# Editing a minibinder against a DUF4406 protein

The target is a DUF4406 domain-containing protein from Eubacteriales, possibly a single domain of it, and the binder has 71 residues.

Target sequence: MTQTKGVVYLAGPISSNLDGYQREFSIARELVRGAGYTTVDSTFLPLGLKENDYMRISLAVLEAADTVVALKGWTHSQGAQIEWAYAQRTGKRRLTLAQFCEENNILNAPEDTEVGKREKAG

Starting binder: QNYMSPDMEPIFKNAVAMLVTDDPDAPNPSLSDSAQRVARALYKDLRKLDQLKGKTAEQILKLFMQQRKKQ

Backbone model:
Amino acid sequence: MTQTKGVVYLAGPISSNLDGYQREFSIARELVRGAGYTTVDSTFLPLGLKENDYMRISLAVLEAADTVVALKGWTHSQGAQIEWAYAQRTGKRRLTLAQFCEENNILNAPEDTEVGKREKAG
Amino acid sequence: QNYMSPDMEPIFKNAVAMLVTDDPDAPNPSLSDSAQRVARALYKDLRKLDQLKGKTAEQILKLFMQQRKKQ
Repeated sequence: MTQTKGVVYLAGPISSNLDGYQREFSIARELVRGAGYTTVDSTFLPLGLKENDYMRISLAVLEAADTVVALKGWTHSQGAQIEWAYAQRTGKRRLTLAQFCEENNILNAPEDTEVGKREKAG
Repeated sequence: QNYMSPDMEPIFKNAVAMLVTDDPDAPNPSLSDSAQRVARALYKDLRKLDQLKGKTAEQILKLFMQQRKKQ
């Protein structure tokens, strides 16, 4: 018997953030999994795939999920924007990571001794 | 090094097993129903990739899990 609250697809920039996307997705995975969800995303796909194959497979994974959580910078990623719009058109629940954290009380102040800095300084 | 999440890794491995055996209906008791749903969705679309044709499961797993090697 499974114990997760459901499956969350993580939508965020990859090709426009090649130096940092793995960290951004890892952070989001920890937060969302910590709240009791299973996470899936498209970061397992090789970077050399044709764009239509990349999008088709990514949307298939998204379609099998219950909820989409959009990561930092998603509004500047065409892939993430497409995933968000697809989720909207198909009736899936949609949250930004900030909204997800608010809903689940993840950004509670008692742990303010974290690294402290935003991933994007400046 | 590890480019696949703990949840995604068993899902992907299951989809690859479906792909090389061409059998998406085999039960996998180690996956939840929702995780297996994702694995079947992956299988349907991975089988359309020409670059995977004729490869063994080991070759496919290596392509996706180890091709993001250092530099």

All structures and binding effects here are computed, not measured.

The starting binder meets the target with three helices and nearby loops. From helix 1, Met8 and Phe12 rest on the target's Phe44, while Asp7 forms a salt bridge with the target's Arg33. Helix 2 runs along the target helix bearing Arg56, Ile57, Ala60, Val61 and Ala64. From helix 3, Phe64 covers the target's Phe44, Leu45 and Pro46.

Every edit is to the binder, and each design is built on and compared with the best design so far.

## 1. F12V and L42F

The binder's Phe12 and Leu42 both touch the target's Phe44, and Leu42 also reaches Val61. What happens if the aromatic ring moves from one position to the other?

Prediction: The pair is expected to hurt binding badly. No reliable pose emerges, leaving the cause unclear.

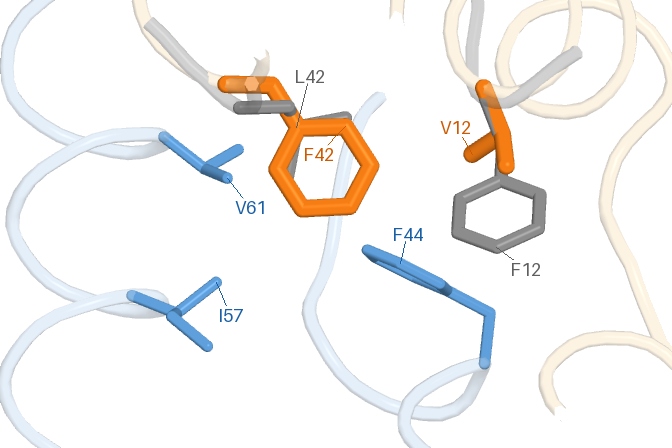
L42F and F12V near the target's Phe44, Ile57 and Val61, with old side chains gray, new ones orange and target residues blue. These views use one predicted model apiece and draw its polar contacts as dashes; a bond that most other predictions lack is treated as absent in the text.

## 2. F12I and L42K

How do isoleucine and lysine fare at those same positions beside the target's Phe44?

Prediction: Binding is predicted to weaken sharply, again without a dependable pose. Burying a charge among nonpolar residues may be costly, but lysine is not tested alone.

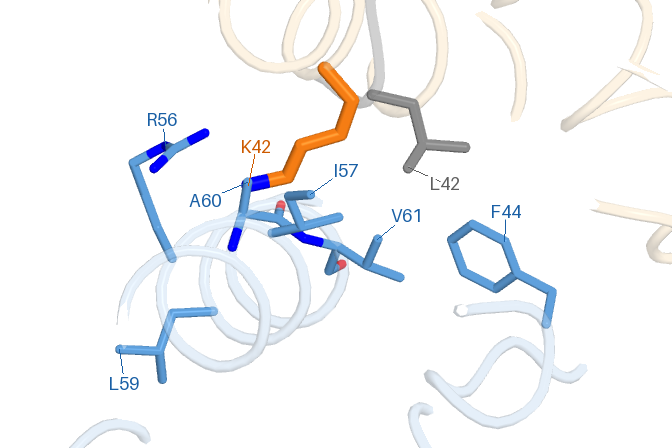
L42K, laid onto the earlier design's pose, near the target's Phe44, Ile57 and Val61.

## 3. Q1N and S34D

The binder's Gln1 has no lasting target contact, and Ser34 touches the target's Val7. What do a shorter amide and an acid do here?

Prediction: They are expected to help, and both edits carry forward. Asn1 stays free, while Asp34 keeps the Val7 contact but lies near the target's like-charged Asp66. The binder's Ala41 and Leu42 loosen from the target's Ala60 and Val61. These contacts do not explain the gain.

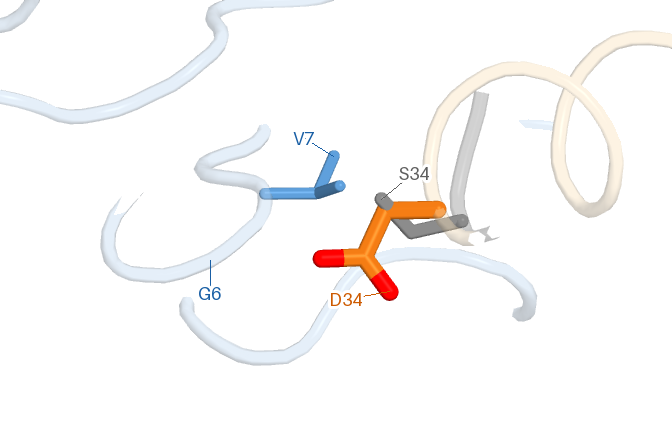
S34D beside the target's Gly6 and Val7.

## 4. M8V and A41I

The binder's Met8 lies against the target's Val40 and Phe44, and Ala41 grazes the target's Ala60 and Ala64. How do branched side chains compare?

Prediction: This design is predicted to bind far more weakly and has no trustworthy pose. Valine may lack methionine's reach, or isoleucine may crowd the target helix.

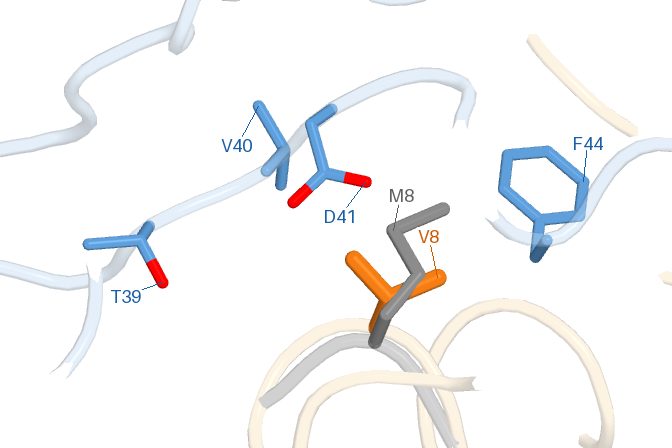
M8V near the target's Val40, Asp41 and Phe44.

## 5. K48R and R68D

The binder's Lys48 sits against the target's like-charged Arg56, and Arg68 touches the target's Leu47. What follows from keeping one charge and reversing the other?

Prediction: The edits are expected to hurt binding. Arg48 behaves much as lysine did, but Asp68 has no stable contact. The lost reach to Leu47 is a plausible cause, though not an isolated one.

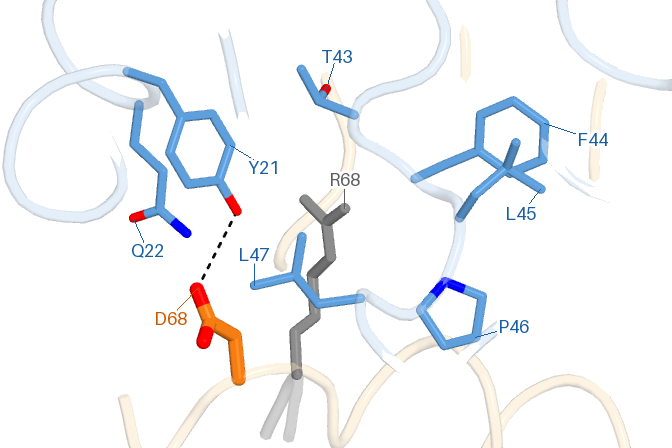
R68D near the target's Tyr21, Pro46 and Leu47.

## 6. Y3N and D45E

The binder's Tyr3 now has no lasting contact. Asp45 forms a salt bridge and a backbone hydrogen bond with the target's Arg56, and touches Ile57 and Ala60. What about a smaller residue at 3 and a longer acid at 45?

Prediction: The pair is predicted to strengthen binding, making this the best design so far. Glu45 keeps aspartate's contacts, and Asn3 brushes the target's Gln22 and Arg29. The longer acid may meet Arg56 more comfortably, but either edit could be responsible.

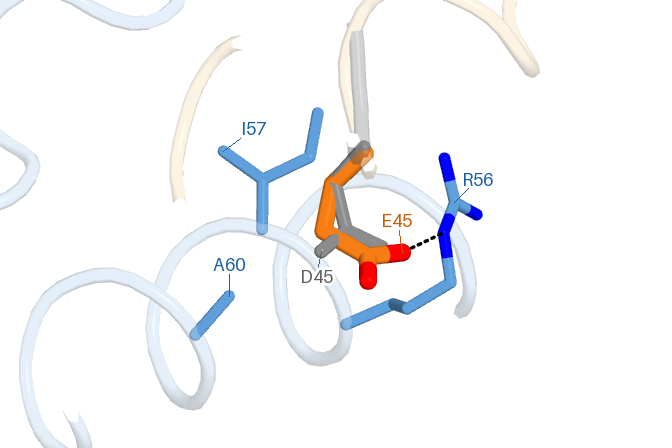
D45E beside the target's Arg56, Ile57 and Ala60.

## 7. E45W and L49N

The binder's Glu45 pairs with the target's Arg56, and the binder's Leu49 touches the target's Leu49, Asp53 and Ile57. How do tryptophan and asparagine suit this stretch?

Prediction: A large loss of binding is expected, and no convincing pose is found. Giving up both a salt bridge and a nonpolar contact is the likely cost.

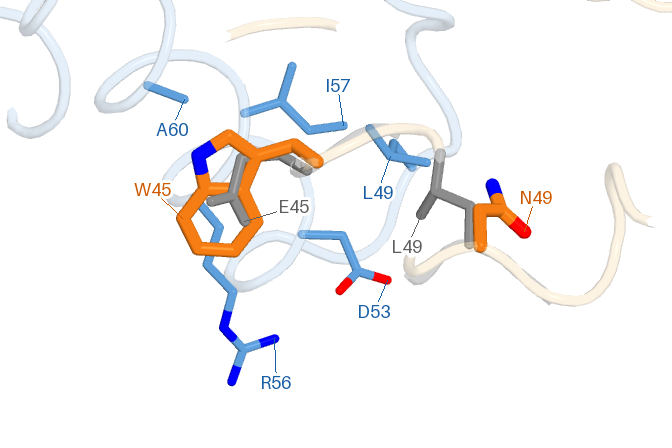
E45W and L49N near the target's Leu49, Asp53, Arg56 and Ile57.

## 8. V38Y and F64L

The binder's Val38 touches the target's Val40 and Ala64, while Phe64 covers the target's Phe44, Leu45 and Pro46. What if the first grows and the second shrinks?

Prediction: Binding is predicted to weaken greatly. Tyr38 adds packing and a hydrogen bond at the target's Val61, but Leu64 loses its hold. The binder's Asp34 leaves the target's Val7, and Arg37 loses its hydrogen bond to the target's Ala64, suggesting that the added bulk shifts helix 2.

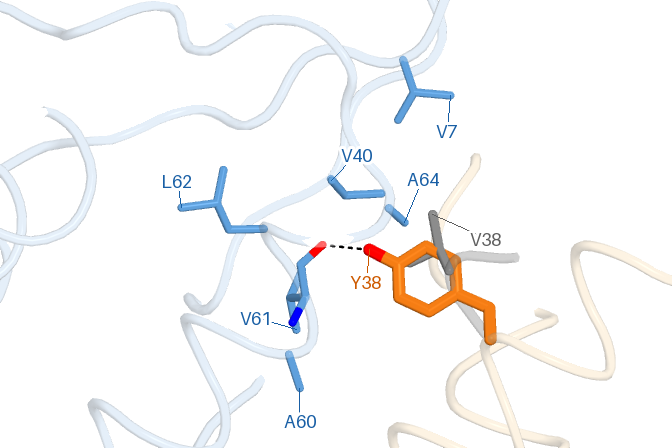
V38Y among the target's Val40, Val61 and Ala64.

## 9. M8K and R37F

The binder's Met8 rests on the target's Val40 and Phe44. Arg37 hydrogen-bonds to the backbone of the target's Ala64 and pairs with Asp66. What does trading polar and nonpolar character do?

Prediction: It is expected to hurt a great deal. Lys8 makes no lasting contact, and Phe37 keeps only the packing on Ala64. The binder's first loop also rearranges. Each new side chain seems mismatched to its surroundings.

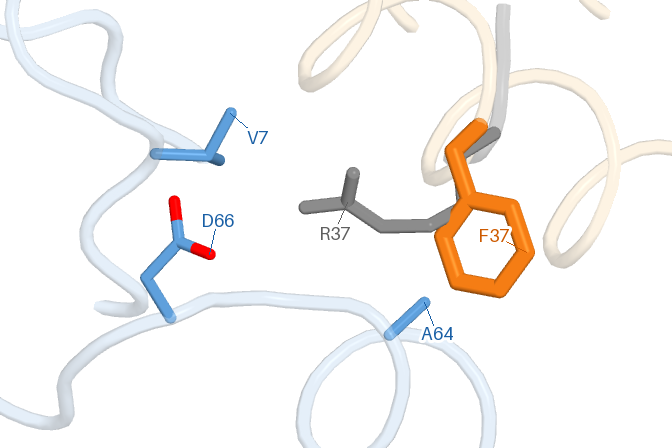
R37F near the target's Val7, Ala64 and Asp66.

## 10. L42W and R68H

The binder's Leu42 touches the target's Phe44, while Arg68 currently has no stable partner. How do rings at both positions fare?

Prediction: Much weaker binding is predicted. Trp42 reaches the target's Val61 as well as Phe44, and His68 stays free. The binder's Val38 loses the target's Ala64, so tryptophan may be wedging the helices apart.

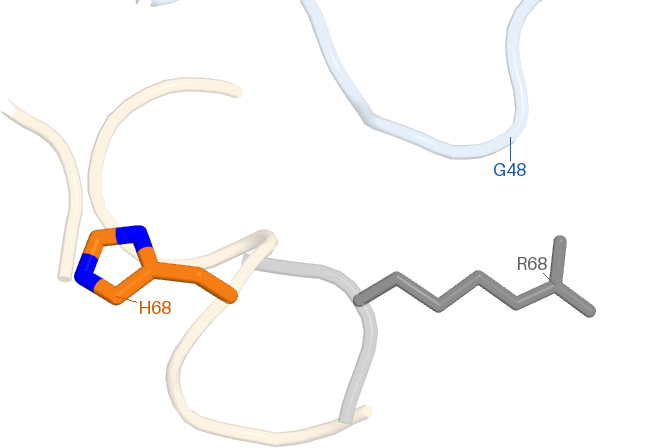
R68H near the target's Gly48.

## 11. V38L and L49Y

The binder's Val38 meets the target's Val40 and Ala64, and the binder's Leu49 meets the target's Leu49, Asp53 and Ile57. What happens when both are enlarged?

Prediction: The design is expected to lose much of its binding. Leu38 trades Val40 for the target's Val61, and Tyr49 loses Ile57. The binder's Asp34 and Arg37 give up the same contacts as in design 8, again hinting that bulk at 38 displaces helix 2.

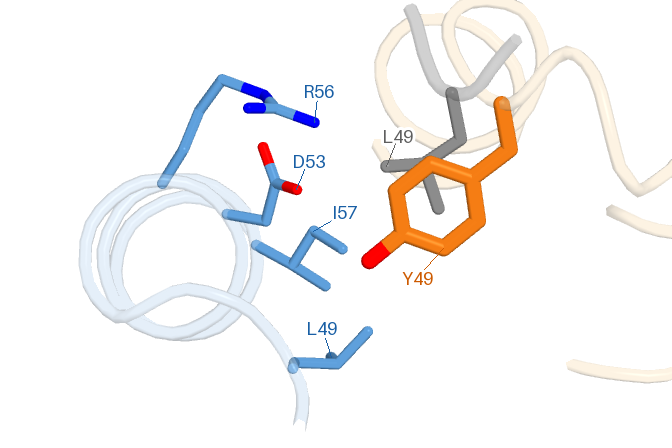
L49Y near the target's Leu49, Asp53 and Ile57.

## 12. F12Y and L42F

The binder's Phe12 and Leu42 both lie against the target's Phe44. What if tyrosine and phenylalanine take their places?

Prediction: These edits are predicted to weaken binding severely. Phe42 spreads over the target's Phe44, Leu45, Ile57 and Val61, yet Tyr12 only grazes Phe44. The rings may compete for space; more contacts need not mean a better fit.

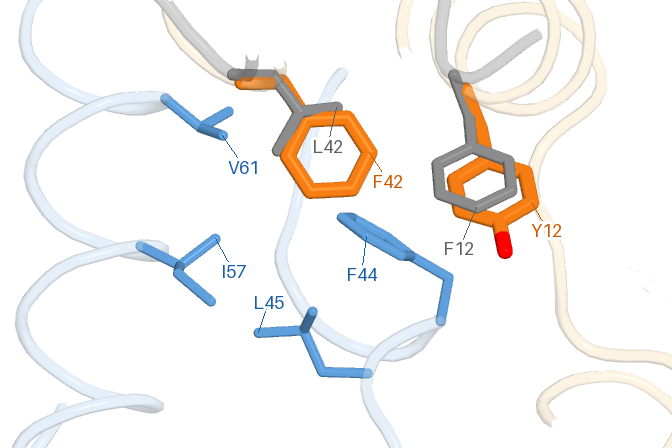
L42F and F12Y near the target's Phe44, Leu45, Ile57 and Val61.

## 13. N3K, P6W, M8W and K48W

The binder's Asn3 brushes the target's Gln22 and Arg29. Pro6 touches the target's Arg33, Met8 its Val40 and Phe44, and Lys48 its Arg56. What do a lysine and three tryptophans bring?

Prediction: They are expected to hurt heavily, and no credible pose remains. Crowding is plausible, but no single edit can be blamed.

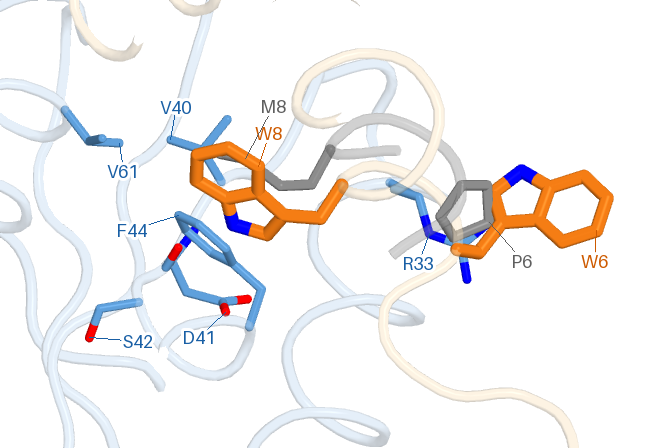
M8W and P6W near the target's Arg33, Val40 and Phe44.

## 14. N1A and I11N

The binder's Asn1 now grazes the target's Gln22, and Ile11 grazes the target's Val40. What comes of changing these light contacts?

Prediction: Binding is predicted to weaken markedly. Ala1 is free, Asn11 skims the target's Thr38 and Val40, and the binder's Val38 loses the target's Ala64. Such small changes explain little, though asparagine may support helix 1 less well than isoleucine.

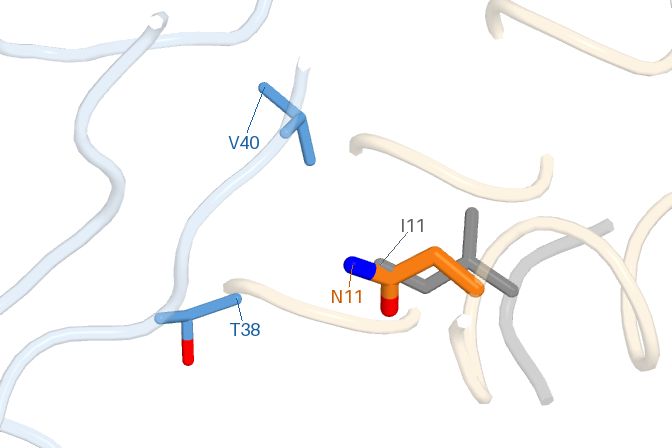
I11N near the target's Thr38 and Val40.

## 15. I11L, E45R, L46T and Q67L

The binder's Glu45 pairs with the target's Arg56. Ile11 lightly touches the target's Val40, Leu46 its Ile57, and Gln67 its Tyr21 and Leu47. How does a charge reversal fare alongside three uncharged replacements?

Prediction: The set is expected to hurt binding greatly. Leu11 changes little, Thr46 settles on Ile57, and Leu67 loses contact. Arg45 now faces Arg56 with the same charge, making repulsion the leading suspect.

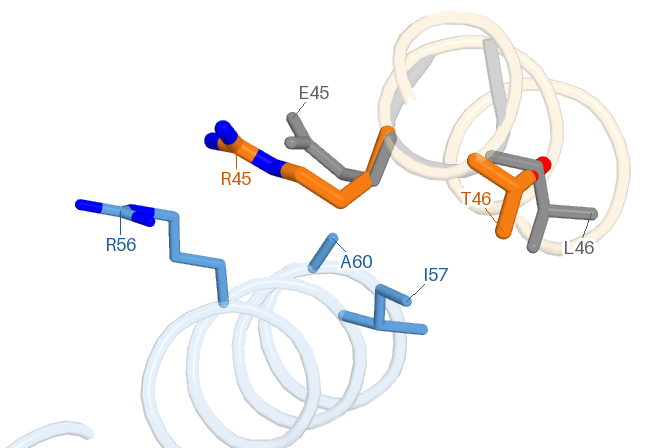
E45R and L46T near the target's Arg56, Ile57 and Ala60.

## 16. T21A and K55M

Neither Thr21 nor Lys55 of the binder has a lasting target contact. What do nonpolar replacements do?

Prediction: Binding is predicted to stay about the same, and the edits are not kept. Both new residues remain off the interface, which probably explains the indifference.

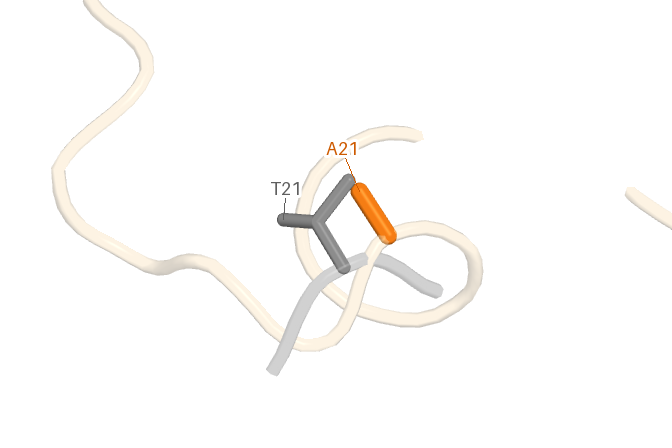
T21A, with no target residue close enough to be drawn.

## 17. F12L, L31A, K62A and Q67G

The binder's Phe12 rests on the target's Phe44, and Lys62 has no stable partner. Leu31 grazes the target's Met1, and Gln67 grazes its Tyr21 and Leu47. What happens when all four shrink?

Prediction: The edits are predicted to strengthen binding and are kept. Leu12 still touches Phe44, both alanines are free, and Gly67 skims the target's Tyr21 and its loop from Thr43 to Leu47. The binder's Ser5 gains a hydrogen bond to the target's Thr39 and Leu42 regains Val61, although Arg37 loses its salt bridge. Glycine may let the binder's tail settle closer, but the credit cannot be divided.

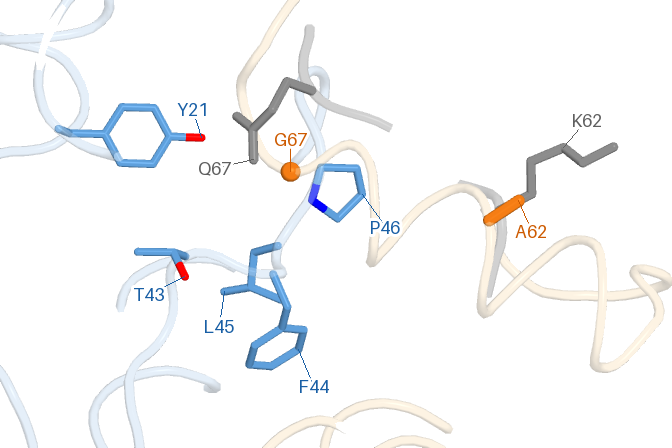
Q67G and K62A, with the old binder laid onto the new pose, near the target's Tyr21, Phe44 and Pro46.

## The best design

Design 17 is the best overall, with a confidently modelled interface and far stronger predicted binding than the start. It carries Q1N, Y3N, F12L, L31A, S34D, D45E, K62A and Q67G.

Final binder: NNNMSPDMEPILKNAVAMLVTDDPDAPNPSASDDAQRVARALYKELRKLDQLKGKTAEQILALFMQGRKKQ

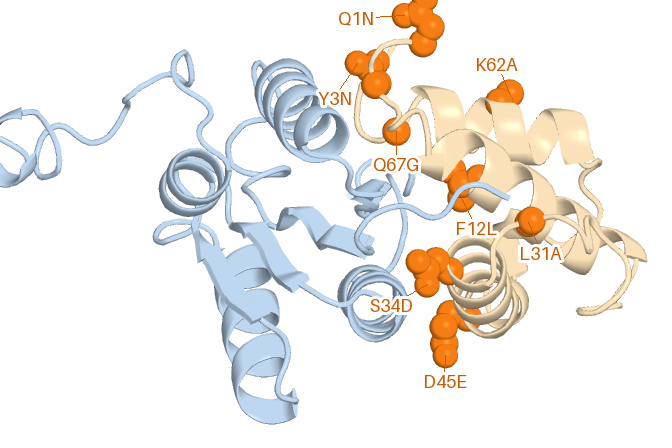
The final complex, with the target pale blue, the binder pale orange and side chains that differ from the start as orange spheres.

## What this target wants

The predictions favor a fitted nonpolar cover over the target's Val40, Phe44 and Pro46, supplied by the binder's Met8, Leu12, Val38, Leu42 and Phe64. Leu46 and Leu49 of the binder extend it to the target's Ile57.

Around that core, they favor an acid at binder position 45 facing the target's Arg56, and Arg37 bonding to the backbone of the target's Ala64. The binder's Ser5 and Asp7, never edited, hold the target's Thr39 and Arg33. In the final model, the binder's Arg68 follows a flexible Gly67, packing against the target's Tyr21 and Leu47 and hydrogen-bonding to nearby backbone.

The predictions disfavor designs with extra bulk at binder positions 38 or 42, lysine at 8 or 42, asparagine at 11, or loss of the acid at 45. Because edits always came in groups, these are patterns across designs rather than isolated effects.